# Mutations at a nanobody interface with a fungal UBC core domain-containing protein

## The starting interface

The starting design is a 118-residue nanobody directed at a UBC core domain-containing protein from Dikarya, of which the target sequence may be a single domain.

Target: MALSLVLGTLRIECGDNYPDVPPVISFVSKVNLSFVGPNGKVDPMKLPVLANWIPASTLETILVHMRREMAGAHNRKLPQPPEGSVY

Starting nanobody: EVQLVESGGGLVQPGGSLRLSCTASGMDYDPLEMGWYRQAPGNQRELAATIDDYGRTLYADSVKGRFTISRDKNTVYLQMNSLKPEDTAVYYCHLLLFYLLEPDEEYWGQGTQVTVSS

Residues are numbered sequentially along each chain, without an antibody numbering scheme. All structures and mutational effects come from computation, and none has been measured experimentally.

The nanobody sits against a largely helical surface of the target. In CDR1, Leu32 rests on target Arg68, while Glu33 forms a salt bridge with Arg76 and a hydrogen bond to the Ala73 backbone. Framework Tyr37 also hydrogen-bonds to Arg76. In CDR2, Asp53 and Arg56 pair with target Arg68 and Glu69, Thr50 and Leu58 cover Ala73, and Tyr54 meets Pro48. CDR3 lays Leu96, Phe98 and Leu100 along target Ala71, Arg68, Arg67 and Val64, and its Asp104 pairs with Arg67.

Mutations always refer to the nanobody. Each design is compared with the parent sequence, the best one found up to that point.

## The helical face from Arg67 to Arg76

When introduced into this binder, R56S+L58Y is predicted to impair binding. In the parent, Arg56 pairs with target Glu69, and Leu58 lies against Ala73 and His74. The variant cannot be placed reliably, so its contacts are unknown. Lost charge pairing or crowding by tyrosine could be responsible, and the parent is retained.

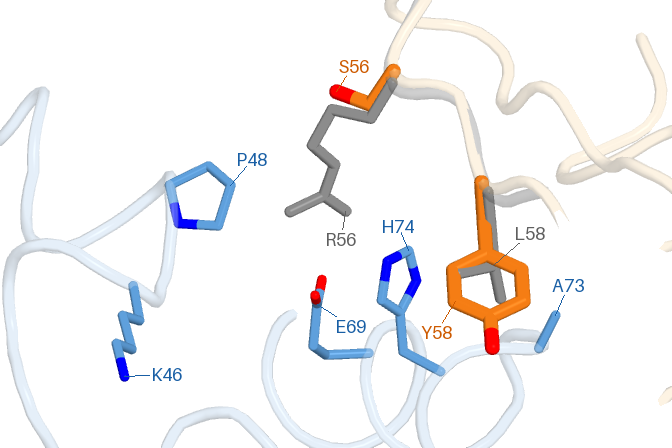
R56S+L58Y overlaid on the parent's pose near target Glu69, Ala73 and His74, with old side chains in gray, new ones in orange and target residues in blue. Dashes in these pictures mark polar contacts in a single prediction; some don't hold up in repeat predictions, and the text doesn't count them.

The F98S+D104V form is predicted to grip the target about as tightly as the parent. Ser98 only grazes target Arg68, where phenylalanine covered Arg67 and Arg68, and Val104 trades the Arg67 salt bridge for contact with Ala71. Elsewhere, Tyr54 gains a hydrogen bond to target His65, while Leu101 meets Leu63 and bonds to Arg67 through its backbone. These gains may offset the losses. The pair is not adopted.

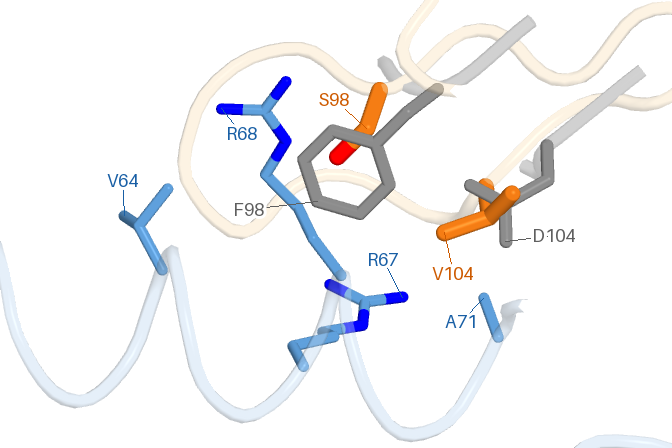
F98S+D104V beside target Val64, Arg67, Arg68 and Ala71.

Once T57I+L58S is made, the modelled interaction is undermined, and the parent stands. Thr57 had only brushed target His74, whereas Leu58 covered both Ala73 and His74. No dependable binding geometry emerges. Losing nonpolar cover at position 58 is a plausible cause, although the mutations are not tested separately.

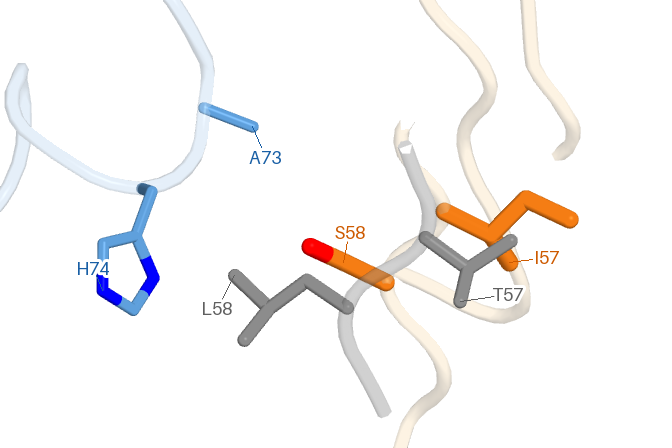
T57I+L58S next to target Ala73 and His74.

E33Q is expected to impair binding and is discarded. Glu33 holds target Arg76 and the Ala73 backbone, and the variant's placement is uncertain. Glutamine keeps nearly the same shape but is neutral, which suggests that the negative charge matters here.

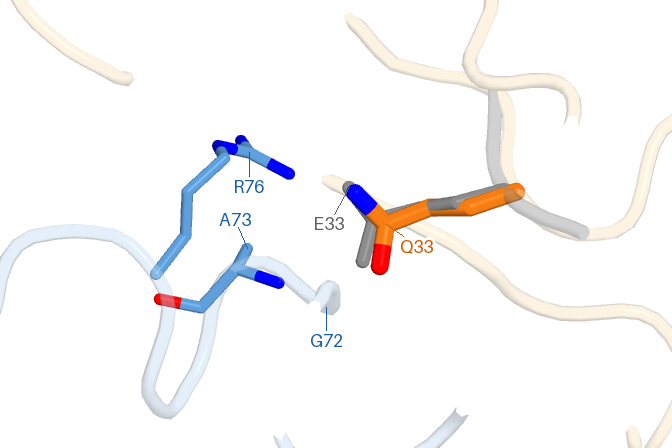
E33Q superimposed on the parent's pose, with target Gly72, Ala73 and Arg76.

## CDR3 and the surface from Glu60 to Arg68

The L101R form is predicted to grip the target more tightly and becomes the parent sequence. Leu101 made only glancing contact with target Met1 and Ala2, and arginine instead lightly touches Glu60 and Arg67. The backbones of nanobody Tyr99 and Leu100 gain hydrogen bonds to Arg67. The benefit may come from a better-seated loop and from placing a positive charge near Glu60.

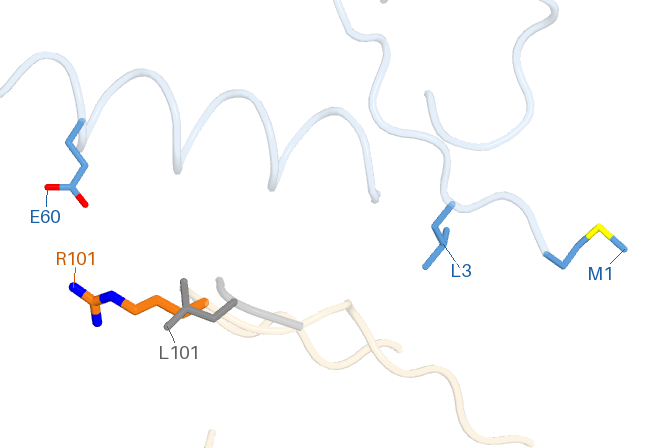
L101R with target Met1, Leu3 and Glu60.

With Y54H+F98L, the predicted interaction is severely undermined, and the pair is rejected. In this parent, Tyr54 contacts target Pro48 and hydrogen-bonds to Arg68, while Phe98 spans Val64, Arg67 and Arg68. Both mutations shrink a contacting side chain, but the variant has no trustworthy placement and neither can be singled out.

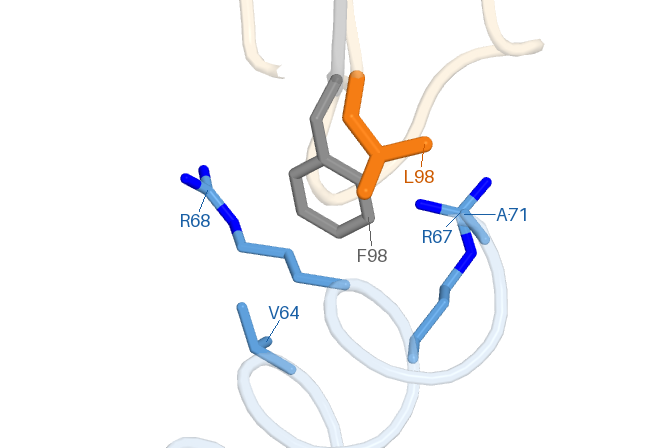
F98L near target Val64, Arg67, Arg68 and Ala71.

Introducing L100P+E102G improves predicted binding, and both mutations are carried forward. Pro100 keeps leucine's contact with target Val64, although the backbone hydrogen bond to Arg67 is not seen in this model. Position 102 skims Arg67 before and after, and Glu33 loses contact with target Gly72. The contacts do not explain the gain, though proline and glycine together might favor a suitable loop shape.

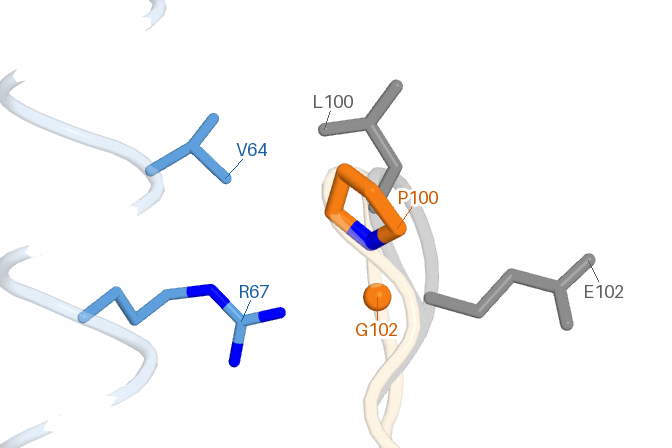
L100P+E102G alongside target Val64 and Arg67.

The F98D form is expected to grip the target far less tightly and is dropped. Phe98 lies across target Val64, Arg67 and Arg68, and the aspartate variant finds no well-defined position. Despite the nearby arginines, negative charge apparently cannot replace a ring that can rest against their long side chains.

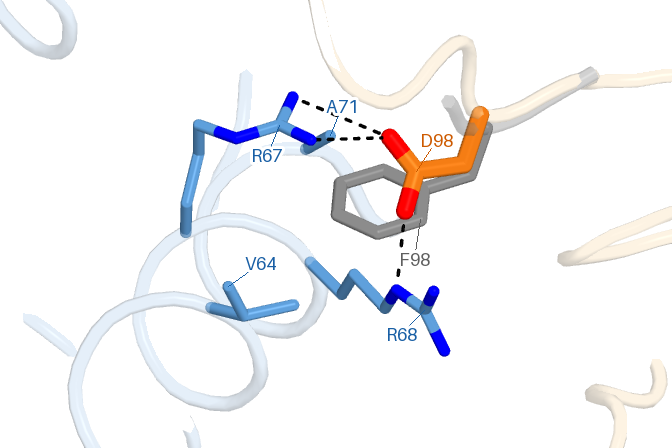
F98D among target Val64, Arg67, Arg68 and Ala71.

Once F98G is made, the computed interaction is also greatly weakened, so Phe98 stays. Glycine removes the side chain covering that same patch, and the complex is again poorly defined. The ring appears important in this parent. The earlier tolerance of serine came in a different CDR3 that included D104V, where other contacts may have compensated.

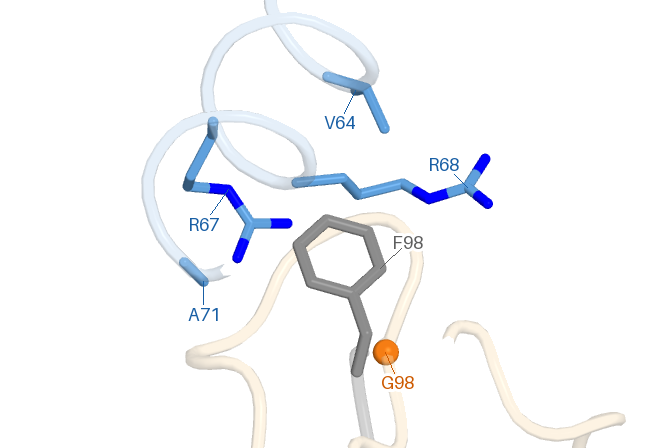
F98G with target Val64, Arg67, Arg68 and Ala71.

## The Ala73–Lys77 patch

In this binder, L58V is predicted to improve binding, and it enters the parent sequence. Valine retains leucine's contacts with target Ala73 and His74 and adds Lys77. A compact, branched nonpolar side chain may let CDR2 settle more closely against this helix.

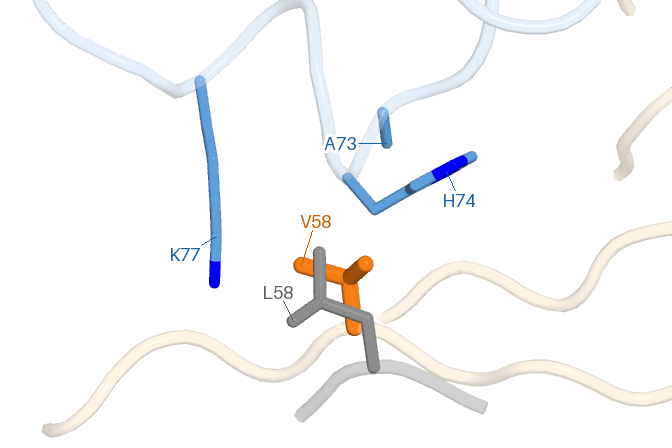
L58V against target Ala73, His74 and Lys77.

The V58R form has a much looser predicted grip, so valine is kept. Arginine still contacts target Ala73 and His74 but loses Lys77. Renewed contacts of Glu33 with target Gly72 and Tyr54 with Pro48 do not make up the difference. A long, positive side chain probably fits poorly beside a lysine.

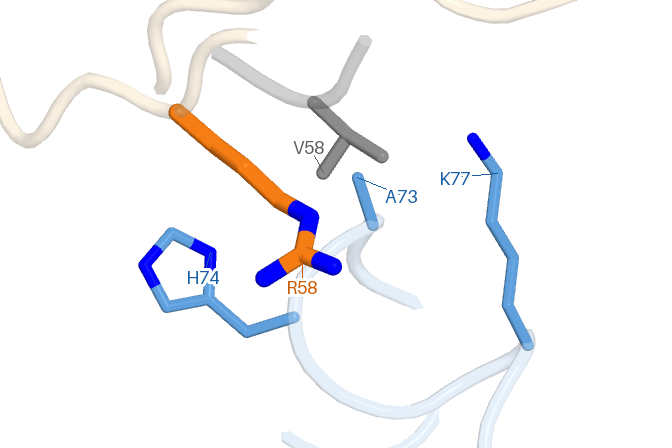
V58R against target Ala73, His74 and Lys77.

## CDR loops around Glu60, Arg68 and His74

After D53E+P100K, the modelled interaction is weaker, and the parent is unchanged. Glu53 preserves the salt bridge with target Arg68. Lys100 keeps proline's contact with Val64, reaches Glu60 and makes a backbone hydrogen bond to Arg67. The contacts therefore do not account for the loss, which might reflect the greater flexibility of either replacement.

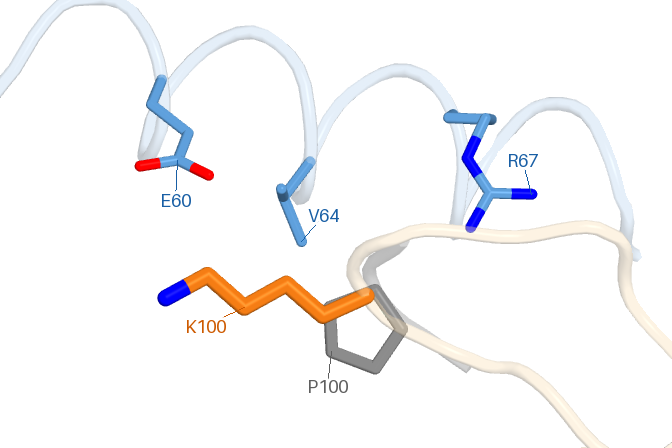
P100K near target Glu60, Val64 and Arg67.

When introduced together, Y29I+Y54V improves computed binding and is adopted. Position 29 in CDR1 has no persistent target contact with either side chain. Tyr54 by now only brushes target Arg68, and valine makes no lasting contact. Any benefit is presumably indirect and cannot be assigned to one mutation.

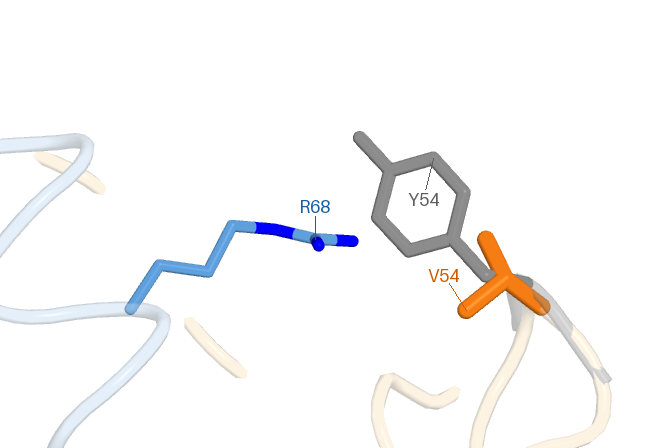
Y54V near target Arg68.

The R56K form is predicted to hold the target less tightly and is not kept. Arg56 forms a salt bridge with target Glu69 and both hydrogen-bonds to and rests against His74. Lysine keeps only the packing on His74. Since the charge is unchanged, arginine's reach and broad hydrogen-bonding head seem to be what suit this site.

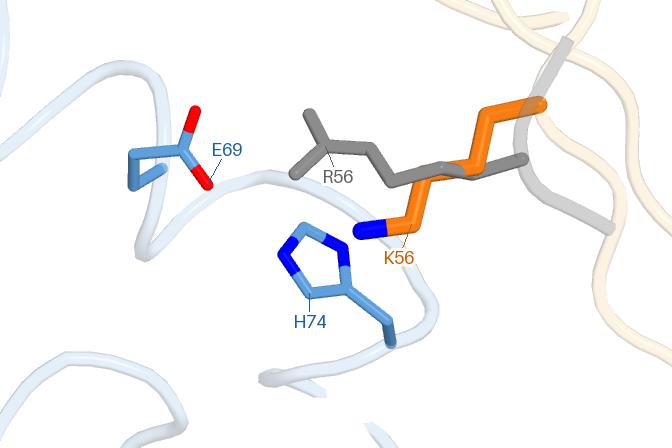
R56K with target Glu69 and His74.

Once L32F+R101I is made, the predicted interaction is undermined, and the parent is retained. Phe32 extends leucine's contact with target Arg68 to Ala71 and Gly72. However, Arg101 forms a salt bridge with target Glu60 in this parent, and isoleucine merely grazes that residue. The lost charge pair is a likely cause, consistent with the L101R result, although Phe32 may also contribute.

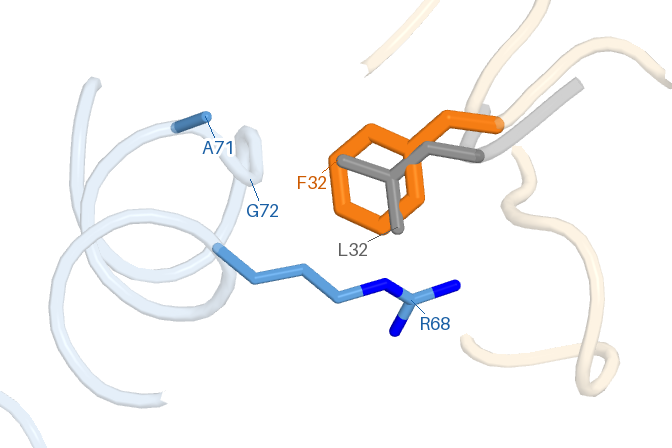
L32F beside target Arg68, Ala71 and Gly72.

D52L is expected to impair binding severely and is rejected. Asp52 has no stable target contact, and the variant cannot be positioned with confidence, so contacts offer no explanation. The aspartate may help shape CDR2, which carries Asp53 and Arg56.

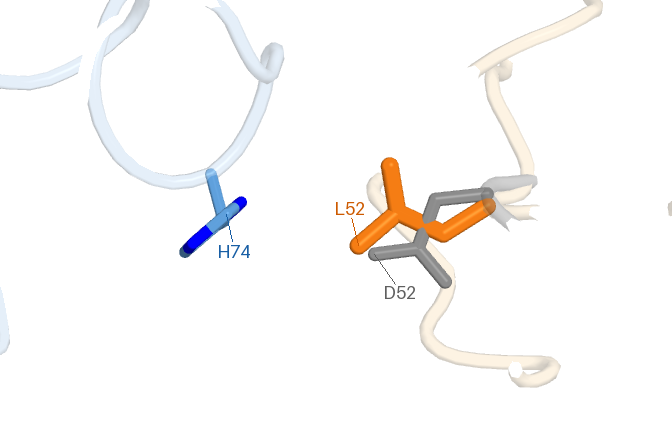
D52L overlaid on the parent's pose near target His74.

## The resulting interface

The best design combines Y29I+Y54V+L58V+L100P+R101 arginine (L101R) with E102G. Its predicted binding is far better than that of the starting design, and its modelled interface is moderately confident.

Final nanobody: EVQLVESGGGLVQPGGSLRLSCTASGMDIDPLEMGWYRQAPGNQRELAATIDDVGRTVYADSVKGRFTISRDKNTVYLQMNSLKPEDTAVYYCHLLLFYPRGPDEEYWGQGTQVTVSS

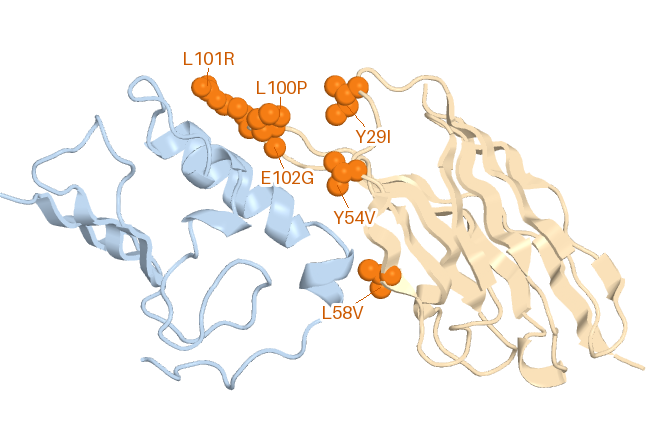
The final complex, with the target in pale blue, the nanobody in pale orange and side chains that differ from the start as orange spheres.

The predictions favor a binder that matches the charges along the target's helices. Target Arg76 calls for an acid at nanobody position 33, accompanied by Tyr37. Target Glu69 and His74 favor arginine at 56, and Glu60 favors arginine at 101. Asp53 pairs with target Arg68, while Asp104 and the backbones of Tyr99 and Pro100 hold Arg67.

Between these charges, the models favor phenylalanine at 98 over target Val64, Arg67 and Arg68, and a compact valine at 58 against Ala73, His74 and Lys77. Pro100 with Gly102, and Ile29 with Val54, are supported only as pairs. The predictions argue against neutralizing Glu33, exchanging Arg56 for lysine, placing arginine at 58 or reducing Phe98 to aspartate or glycine. They also disfavor leucine in place of Asp52, even though that residue makes no lasting contact with the target.